# Mutating a nanobody against ribosomal protein bS16

The target is small ribosomal subunit protein bS16, from the Terrabacteria group.

Target sequence: MAVKLRLKRIGGRQKPFYRIVAADSRSPRDGKFIEMIGTYNPVKGKDEINIDEEKALKWLNNGAEVTDTVRNIFSRKGIMEKYANSKTKASKKEVKKD

Starting nanobody, numbered sequentially along the chain: QVQLQESGGGLEQPGGSLRLSCATSGVTGKILLGGWYRQAPGKQRELVATFIYEEYEDYADFVEGRFTISRDNAKNTVYLQMNGLRPEDTAVYYCHALVRDYSTGTLPEYWGQGTQVTVSS

Predicted complex (target, then binder):
């Protein structure tokens, strides 16, 4: 099962309020999701990004694919940097164990 | 500990009304989402209505203006006023909160036990 991290809108109409979710990559945009990772509000003075970093890093480390929008959001919050640093550290550990 | 307790469900006729209540306690972080979901038999749990950042109201399309979310901060209670009820609204309704815990950097979710709403002719 391939997992994708993507935005899912809150409610039905074209409101710019989003959940950041982990979902099966084959699921439709409006379909079932596995886990909520955060929220994103791009409009109306509440341009807030709230991310559960443990969940975000967990899915990244498990090989989840990330949509361009979610990647941008994660980059703005420093999560992509933390992920890249943790991959570099893990790779160095594996080489040393050899 | 965070607790959410729903009440106000019941049996109603099409076109009737119900008011659901969700009393909250133990919240020490910022509430990002706070509202109502529902789950009908054989269906996935779906959003009905929620406050976003305790400020904006958002409703699922199927609500079609029939339901109104509100809150009483003095009572730490969120309400769902349900008017124009239809048989399709039959479901278990759950209170939901998503909270930012600043000390841990996590976003814990909390759910009530659910209250049954049944609409039949």
């Amino acid at each position: 099962m391939a997992v994708k991290l993507r935005l899912k809108r809150i409610g039905g109409r074209q409101k710019p309020f989003y959940r950041i979710v982990a979902a099966d990559s084959r699921s439709p945009r409006d379909g079932k999701f596995i886990e909520m990772i955060g929220t994103y509000n791009p409009v109306k003075g509440k341009d807030e990004i709230n991310i559960d970093e443990e969940k975000a890093l967990k899915w990244l480390n498990n090989g989840a694919e990330v949509t361009d929008t979610v990647r941008n959001i994660f980059s703005r919050k420093g999560i992509m940097e933390k992920y890249a640093n943790s991959k570099t550290k893990a790779s160095k550990k594996e080489v040393k164990k050899d | 500990q965070v607790q959410l307790q729903e009440s106000g469900g019941g049996l109603e006729q099409p076109g009737g009304s119900l008011r659901l209540s969700c009393a909250t306690s133990g919240v020490t972080g910022k509430i990002l989402l706070g509202g109502w979901y529902r789950q009908a038999p054989g269906k996935q749990r779906e959003l009905v209505a929620t406050f976003i950042y305790e400020e904006y109201e958002d409703y699922a399309d199927f609500v079609e203006g029939r339901f109104t979310i509100s809150r009483d901060n003095a009572k730490n209670t969120v309400y769902l006023q349900m008017n124009g009820l239809r048989p399709e609204d039959t479901a278990v309704y759950y209170c939901h909160a998503l909270v930012r815990d600043y000390s841990t950097g996590t976003l814990p979710e909390y759910w009530g036990q659910g209250t049954q709403v049944t609409v039949s002719s």

All structures and outcomes described here are computed predictions, not experimental measurements.

## Arg100 to Lys

Introduced into CDR3 of the starting binder, the Arg100 to Lys mutation is predicted to leave binding about the same. Lysine keeps the positive charge and hydrogen-bonds to target Asn50, but the starting design has no reliable pose for comparison. The parent sequence stays unchanged.

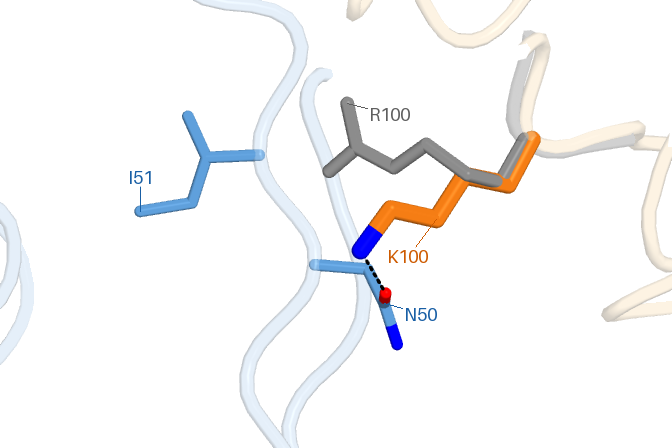
Arg100 to Lys near target Asn50 and Ile51, with the old side chain gray, the new one orange and target residues blue. The close-ups each come from a single predicted structure, whose polar contacts are dashed; the description keeps to bonds found in a majority of the models.

## Leu33 to Val

For Leu33 to Val, in the binder's CDR1, the prediction is weaker binding. Valine is shorter and branches closer to the backbone, but neither version docks convincingly, so contacts cannot explain the difference. Leu33 stays.

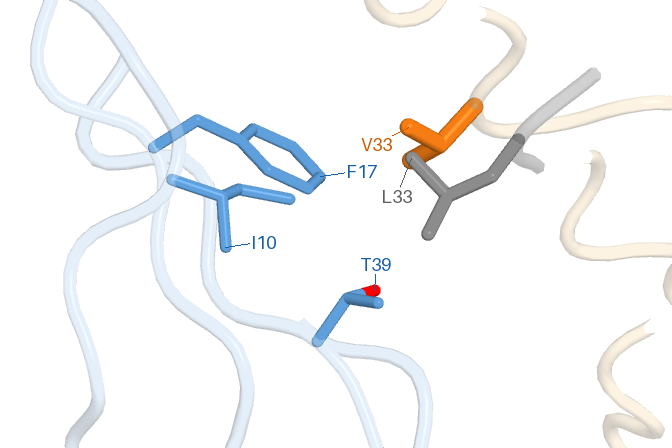
Leu33 to Val, with target Ile10, Phe17 and Thr39.

## Tyr56 to Gly

After Tyr56 to Gly in CDR2, the binder's predicted binding improves. The model now finds a pose, although the glycine has no consistent contact with the target. The benefit is probably indirect: removing the side chain may relieve crowding or let the loop turn more easily. This candidate becomes the parent sequence.

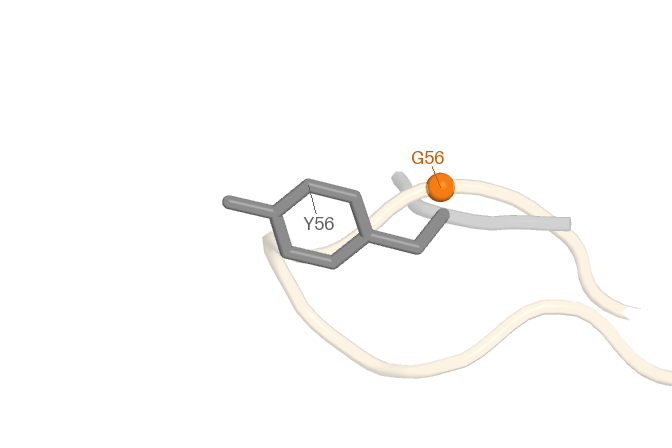
Tyr56 to Gly, with the old binder laid onto the new pose and no target residue close enough to draw.

## Glu55 to Gln

Glu55 to Gln, also in CDR2, puts predicted binding far above that of the parent sequence. Both residues hydrogen-bond to target Asn41 and, through their backbone, to target Lys15. Glutamine gives up a salt bridge with target Lys46, but packs against target Lys15 and Val43 and hydrogen-bonds to the backbone of Pro16. Its amide can donate a hydrogen bond to a backbone carbonyl, which a charged glutamate cannot, and this may explain the gain.

The wider interface shifts too: binder Tyr53, Glu57 and Arg100 gain contacts, while Leu33, Leu107 and Glu109 lose some. Gln55 is carried forward with Gly56.

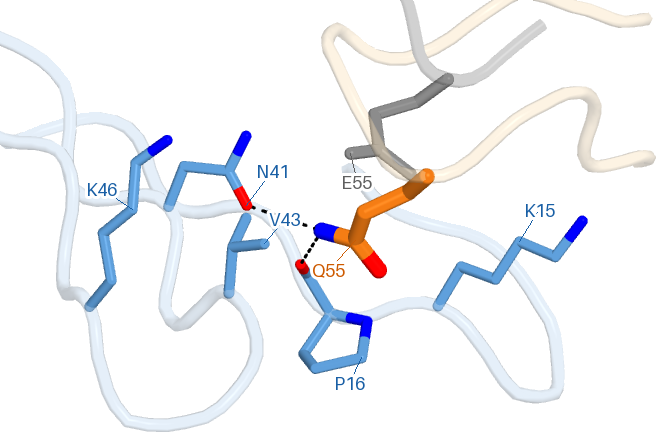
Glu55 to Gln, with target Lys15, Pro16, Asn41, Val43 and Lys46.

## Arg100 to Lys, alongside Gln55 and Gly56

Predicted affinity for the Arg100 to Lys variant stays about the same in this background. Lysine still lies against target Asn50 but lacks arginine's hydrogen bond to the backbone of target Ile51, and binder Leu107 leaves target Asp52. These contacts appear dispensable. The parent sequence keeps Arg100.

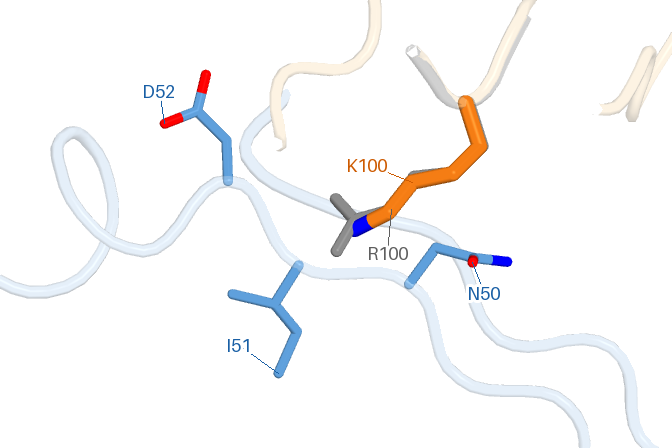
Arg100 to Lys, with target Asn50, Ile51 and Asp52.

## Leu33 to Phe

The Leu33 to Phe variant is predicted to bind more strongly. Leucine rests on target Ile10 and Phe17, and phenylalanine extends that contact to Gly11. A broad nonpolar ring plausibly covers this hydrophobic patch better, which also fits the poorer result with the smaller valine. In CDR2, binder Ile52 now meets target Lys15, and binder Asp58 meets target Arg13 and Gln14. Phe33 joins the parent sequence.

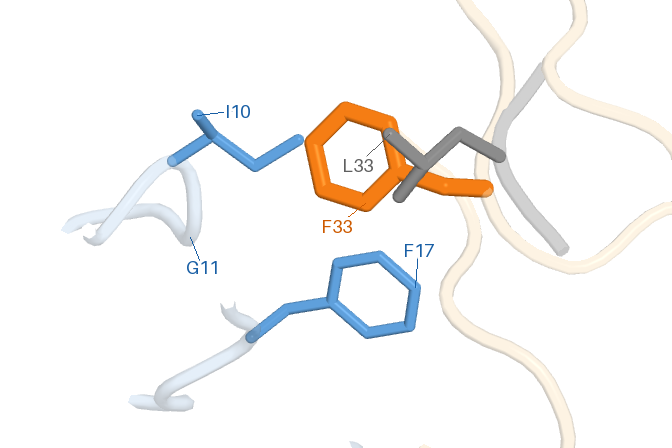
Leu33 to Phe, with target Ile10, Gly11 and Phe17.

## Leu98 to Phe

Built into CDR3 of the parent sequence, the Leu98 to Phe mutation is predicted to loosen binding greatly. Leucine sits against Met36 and Thr39 on a target strand, whereas the variant has no dependable pose. The rigid ring may be too large for this space. Leu98 is retained.

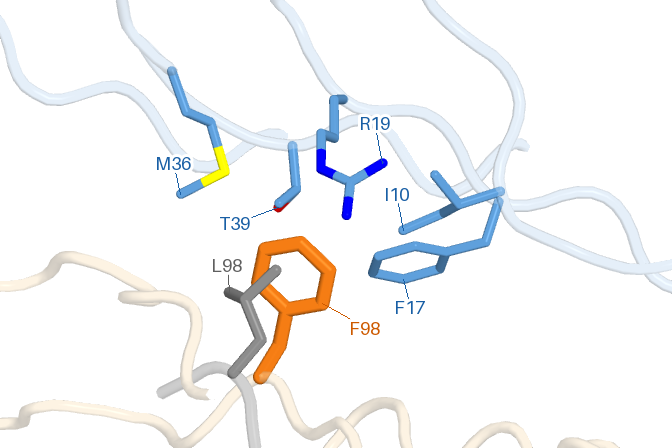
Leu98 to Phe, with target Ile10, Phe17, Arg19, Met36 and Thr39.

## Thr28 to Ile

For Thr28 to Ile, in CDR1, the prediction is essentially no difference. Neither side chain touches the target consistently, so replacing a hydroxyl with hydrocarbon probably has little to act on. Binder Asp58 gains a hydrogen bond to the backbone of target Gly12, without evident benefit. The mutation is not kept.

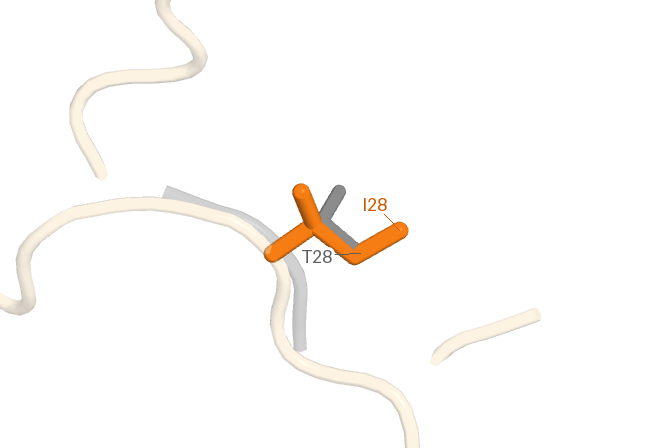
Thr28 to Ile, with no target residue near enough to draw.

## Asp58 to Val

After Asp58 to Val in CDR2, modelled binding deteriorates sharply. Aspartate nestles against the target loop from Gly12 to Lys15, hydrogen-bonding to the backbone of Arg13, Gln14 and Lys15. A carboxylate suits backbone NH groups, especially in a positively charged loop. Valine cannot accept these bonds and only packs against target Gly11 and Lys15.

Binder Leu32, Ile52 and Tyr53 also lose contacts, and new ones from Tyr37, Thr106 and Leu107 evidently do not compensate. Asp58 stays.

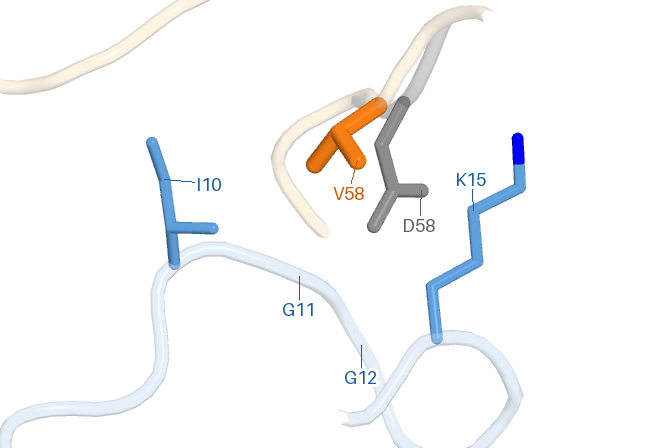
Asp58 to Val, with the old binder laid onto the new pose, near target Ile10, Gly11, Gly12 and Lys15.

## Ile52 to Leu

Ile52 to Leu, in the binder's CDR2, takes predicted binding far below that of the parent sequence. Both isomers contact target Lys15 and Phe17, so the direct partners do not explain the drop. However, binder Leu32 leaves target Thr39, and binder Tyr53 loses its backbone hydrogen bond to target Asn41 and its packing against Glu48. Isoleucine's branching may hold these neighbors in place, and it is retained.

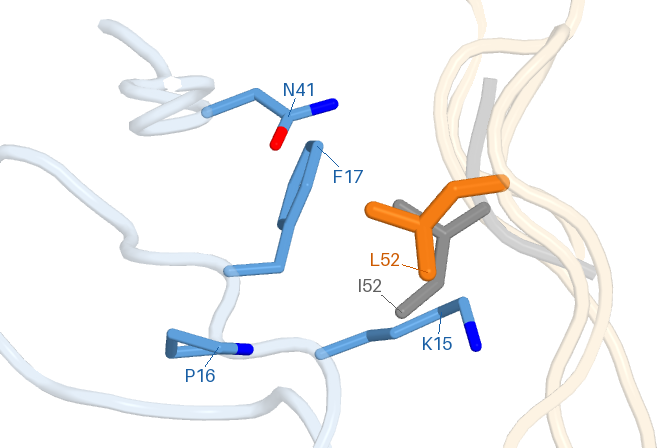
Ile52 to Leu, with target Lys15, Pro16, Phe17 and Asn41.

## Leu107 to Phe

Predicted affinity for the CDR3 variant Leu107 to Phe falls steeply. Leucine fits against target Gly38, Asn50 and Ile51, and phenylalanine adds Met36, Ile37 and Asp52. Yet binder Asp58 and Tyr59 lose contacts with target Arg13, and binder Arg100 leaves target Asn50. The larger ring may shift the whole binder, gaining local contact at a greater cost elsewhere. Leu107 stays.

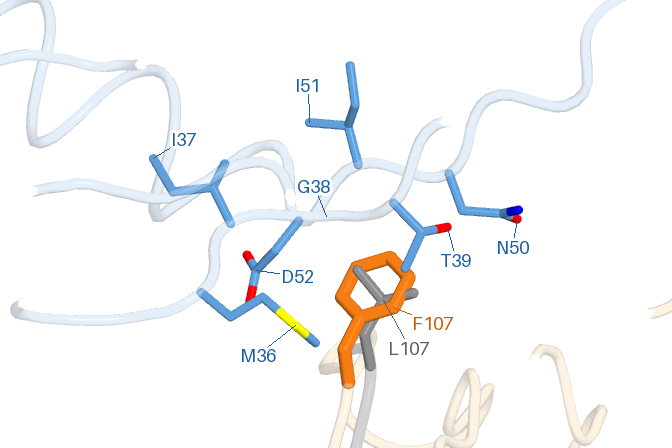
Leu107 to Phe, with target Met36 through Thr39 and Asn50 through Asp52.

## Asp58 to Tyr

The Asp58 to Tyr variant is expected to bind much less strongly. Aspartate's hydrogen bonds to the target loop disappear, and tyrosine touches only target Gly11. Binder Leu32, Ile52 and Tyr59 lose contacts, while Tyr37 gains a hydrogen bond to target Arg19. Together with valine, this suggests that the loop needs a compact hydrogen-bond acceptor. The parent sequence keeps Asp58.

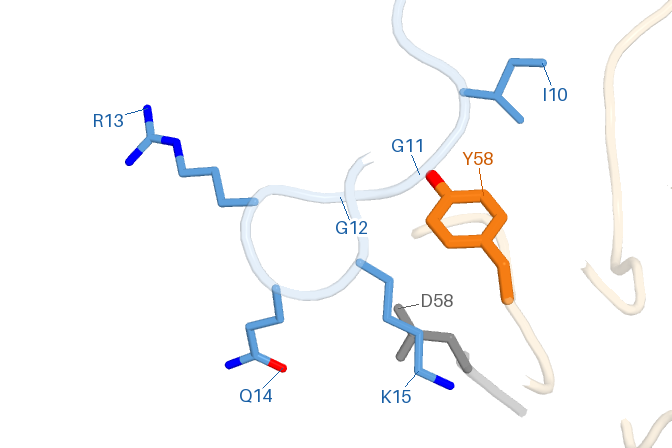
Asp58 to Tyr, with the target stretch from Ile10 to Lys15.

## Gly56 to Thr

Placed in the parent sequence, the Gly56 to Thr mutation is predicted to weaken binding severely. Glycine only grazes target Lys15, yet with threonine the model cannot place the binder reliably, as was true with the original tyrosine. CDR2 may need a backbone conformation here that glycine adopts most easily. Gly56 is retained.

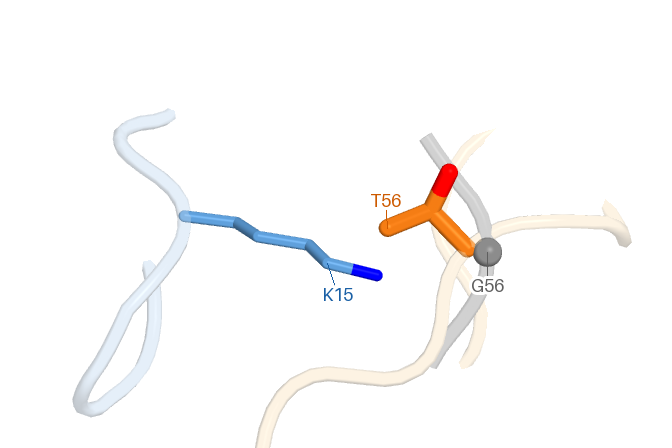
Gly56 to Thr near target Lys15, with the variant laid onto the earlier design's pose.

## Tyr59 to Phe

For Tyr59 to Phe, in CDR2, the prediction is much weaker binding. Tyrosine's backbone hydrogen-bonds to the backbone of target Arg13, while phenylalanine has no lasting target contact. Binder Leu32 and Tyr53 lose contacts as well. Only a hydroxyl is removed, and it has no apparent target partner, so it may help to shape the binder itself. Tyr59 stays.

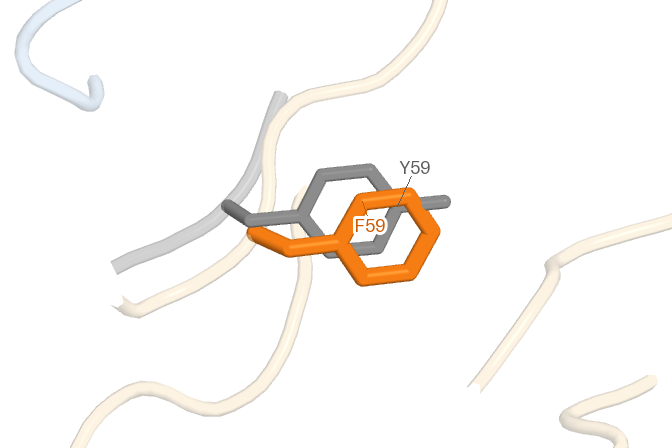
Tyr59 to Phe, with no target residue within drawing range.

## Leu107 to Tyr

After Leu107 to Tyr, predicted binding deteriorates greatly. Leucine's fit against target Gly38, Asn50 and Ile51 gives way to an uncertain pose. Since phenylalanine also fares badly, ring bulk is a likelier cause than the hydroxyl alone. The mutation is dropped.

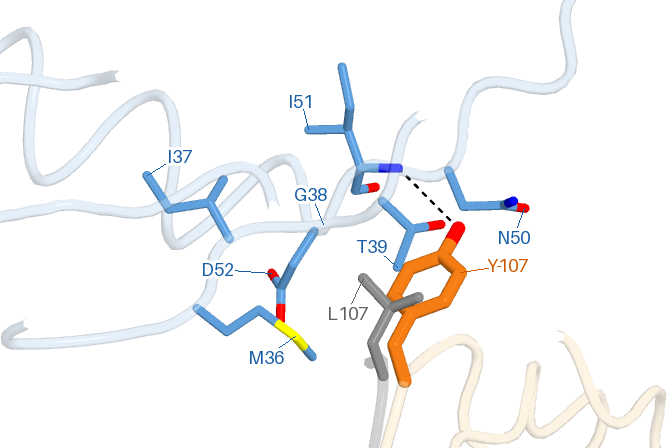
Leu107 to Tyr, with target Met36 through Thr39 and Asn50 through Asp52.

## Phe33 to His

Phe33 to His leaves predicted binding far below that of the parent sequence. Histidine keeps contact with target Phe17 but loses Ile10 and Gly11. Binder Gln55 loses contacts with target Lys15 and Pro16, and binder Asp58 trades packing against target Arg13 for a hydrogen bond to Gly12. A smaller, polar ring seems a poor match for the hydrophobic patch, so aromaticity alone is probably not enough. Phe33 stays.

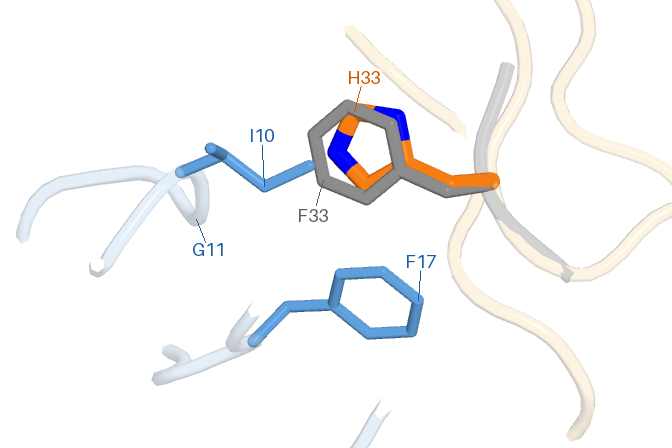
Phe33 to His, with target Ile10, Gly11 and Phe17.

## Leu32 to Asn

Predicted affinity for the CDR1 variant Leu32 to Asn drops sharply. Leucine spans target Phe17, Thr39 and Asn50, whereas the variant finds no trustworthy pose. Asparagine is similar in size but polar, and burying its amide here is probably costly. Leu32 is retained.

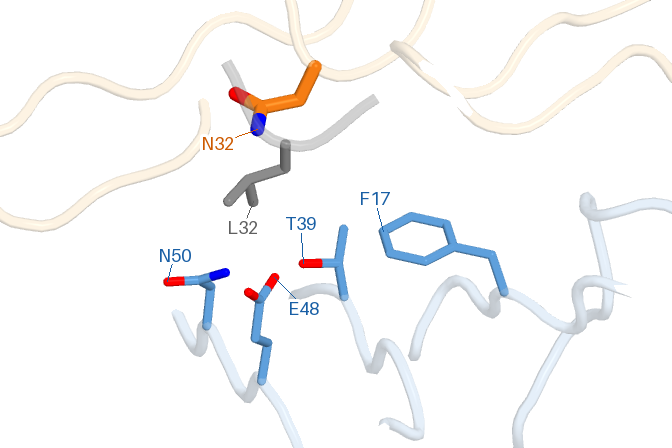
Leu32 to Asn, with target Phe17, Thr39, Glu48 and Asn50.

## Tyr59 to Ala

The Tyr59 to Ala variant is predicted to bind less strongly. The backbone hydrogen bond to target Arg13 disappears again, binder Leu32 and Asp58 lose contacts, and binder Glu109 gains one with target Met36. Tyrosine may help to position CDR2, though the contacts do not explain why alanine costs less than phenylalanine. The parent sequence is unchanged.

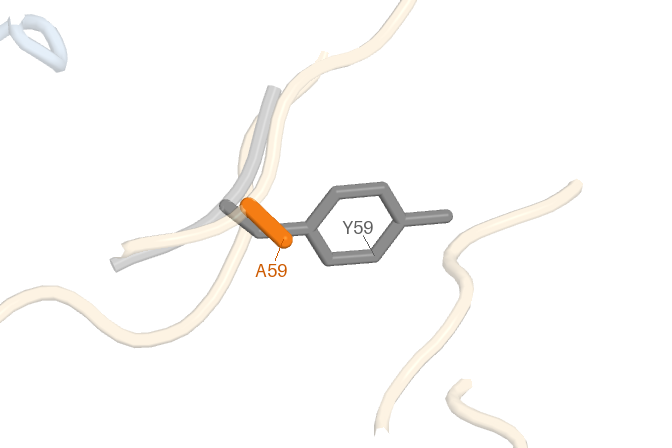
Tyr59 to Ala, with no target residue close enough to show.

## The final design

The best design combines Leu33 to Phe, Glu55 to Gln and Tyr56 to Gly. It is predicted to bind far better than the starting nanobody, with a confidently modelled interface.

Final sequence: QVQLQESGGGLEQPGGSLRLSCATSGVTGKILFGGWYRQAPGKQRELVATFIYEQGEDYADFVEGRFTISRDNAKNTVYLQMNGLRPEDTAVYYCHALVRDYSTGTLPEYWGQGTQVTVSS

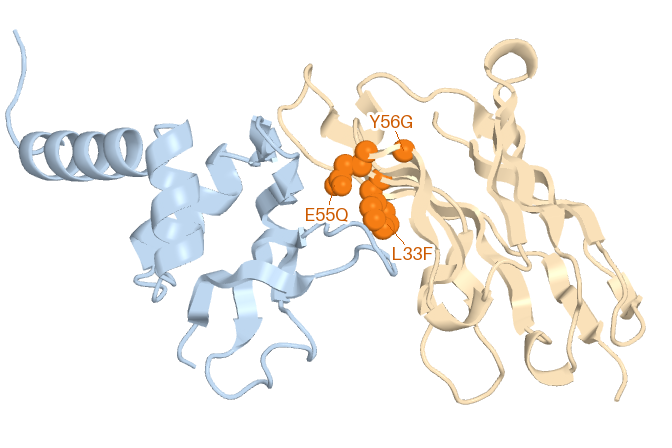
The final complex, with the target pale blue, the binder pale orange and the side chains that differ from the start as orange spheres.

## What this target wants from a binder

The predictions favor nonpolar side chains of well-matched shape around target Ile10, Phe17 and the strand from Met36 to Thr39. On the binder, that means phenylalanine at 33, isoleucine at 52, and leucine at 32, 98 and 107.

Along the target loop from Gly12 to Pro16, they favor hydrogen bonds to the backbone, supplied by the binder's small, acidic Asp58 and its neutral Gln55, which also reaches target Asn41. Binder Gly56 and Tyr59 appear to support this arrangement. At the edges, binder Lys30, Glu54 and Glu109 form modelled salt bridges with target Glu48, Lys46 and Arg19, respectively, though their importance is untested. Binder position 28 tolerates isoleucine, and position 100 tolerates lysine.

The predictions argue against aromatic rings at binder positions 98 and 107, polar residues at 32 and 33, valine at 33, glutamate at 55, larger residues at 56, and hydrophobic replacements for Asp58. They also disfavor changes as small as leucine at 52 or phenylalanine at 59.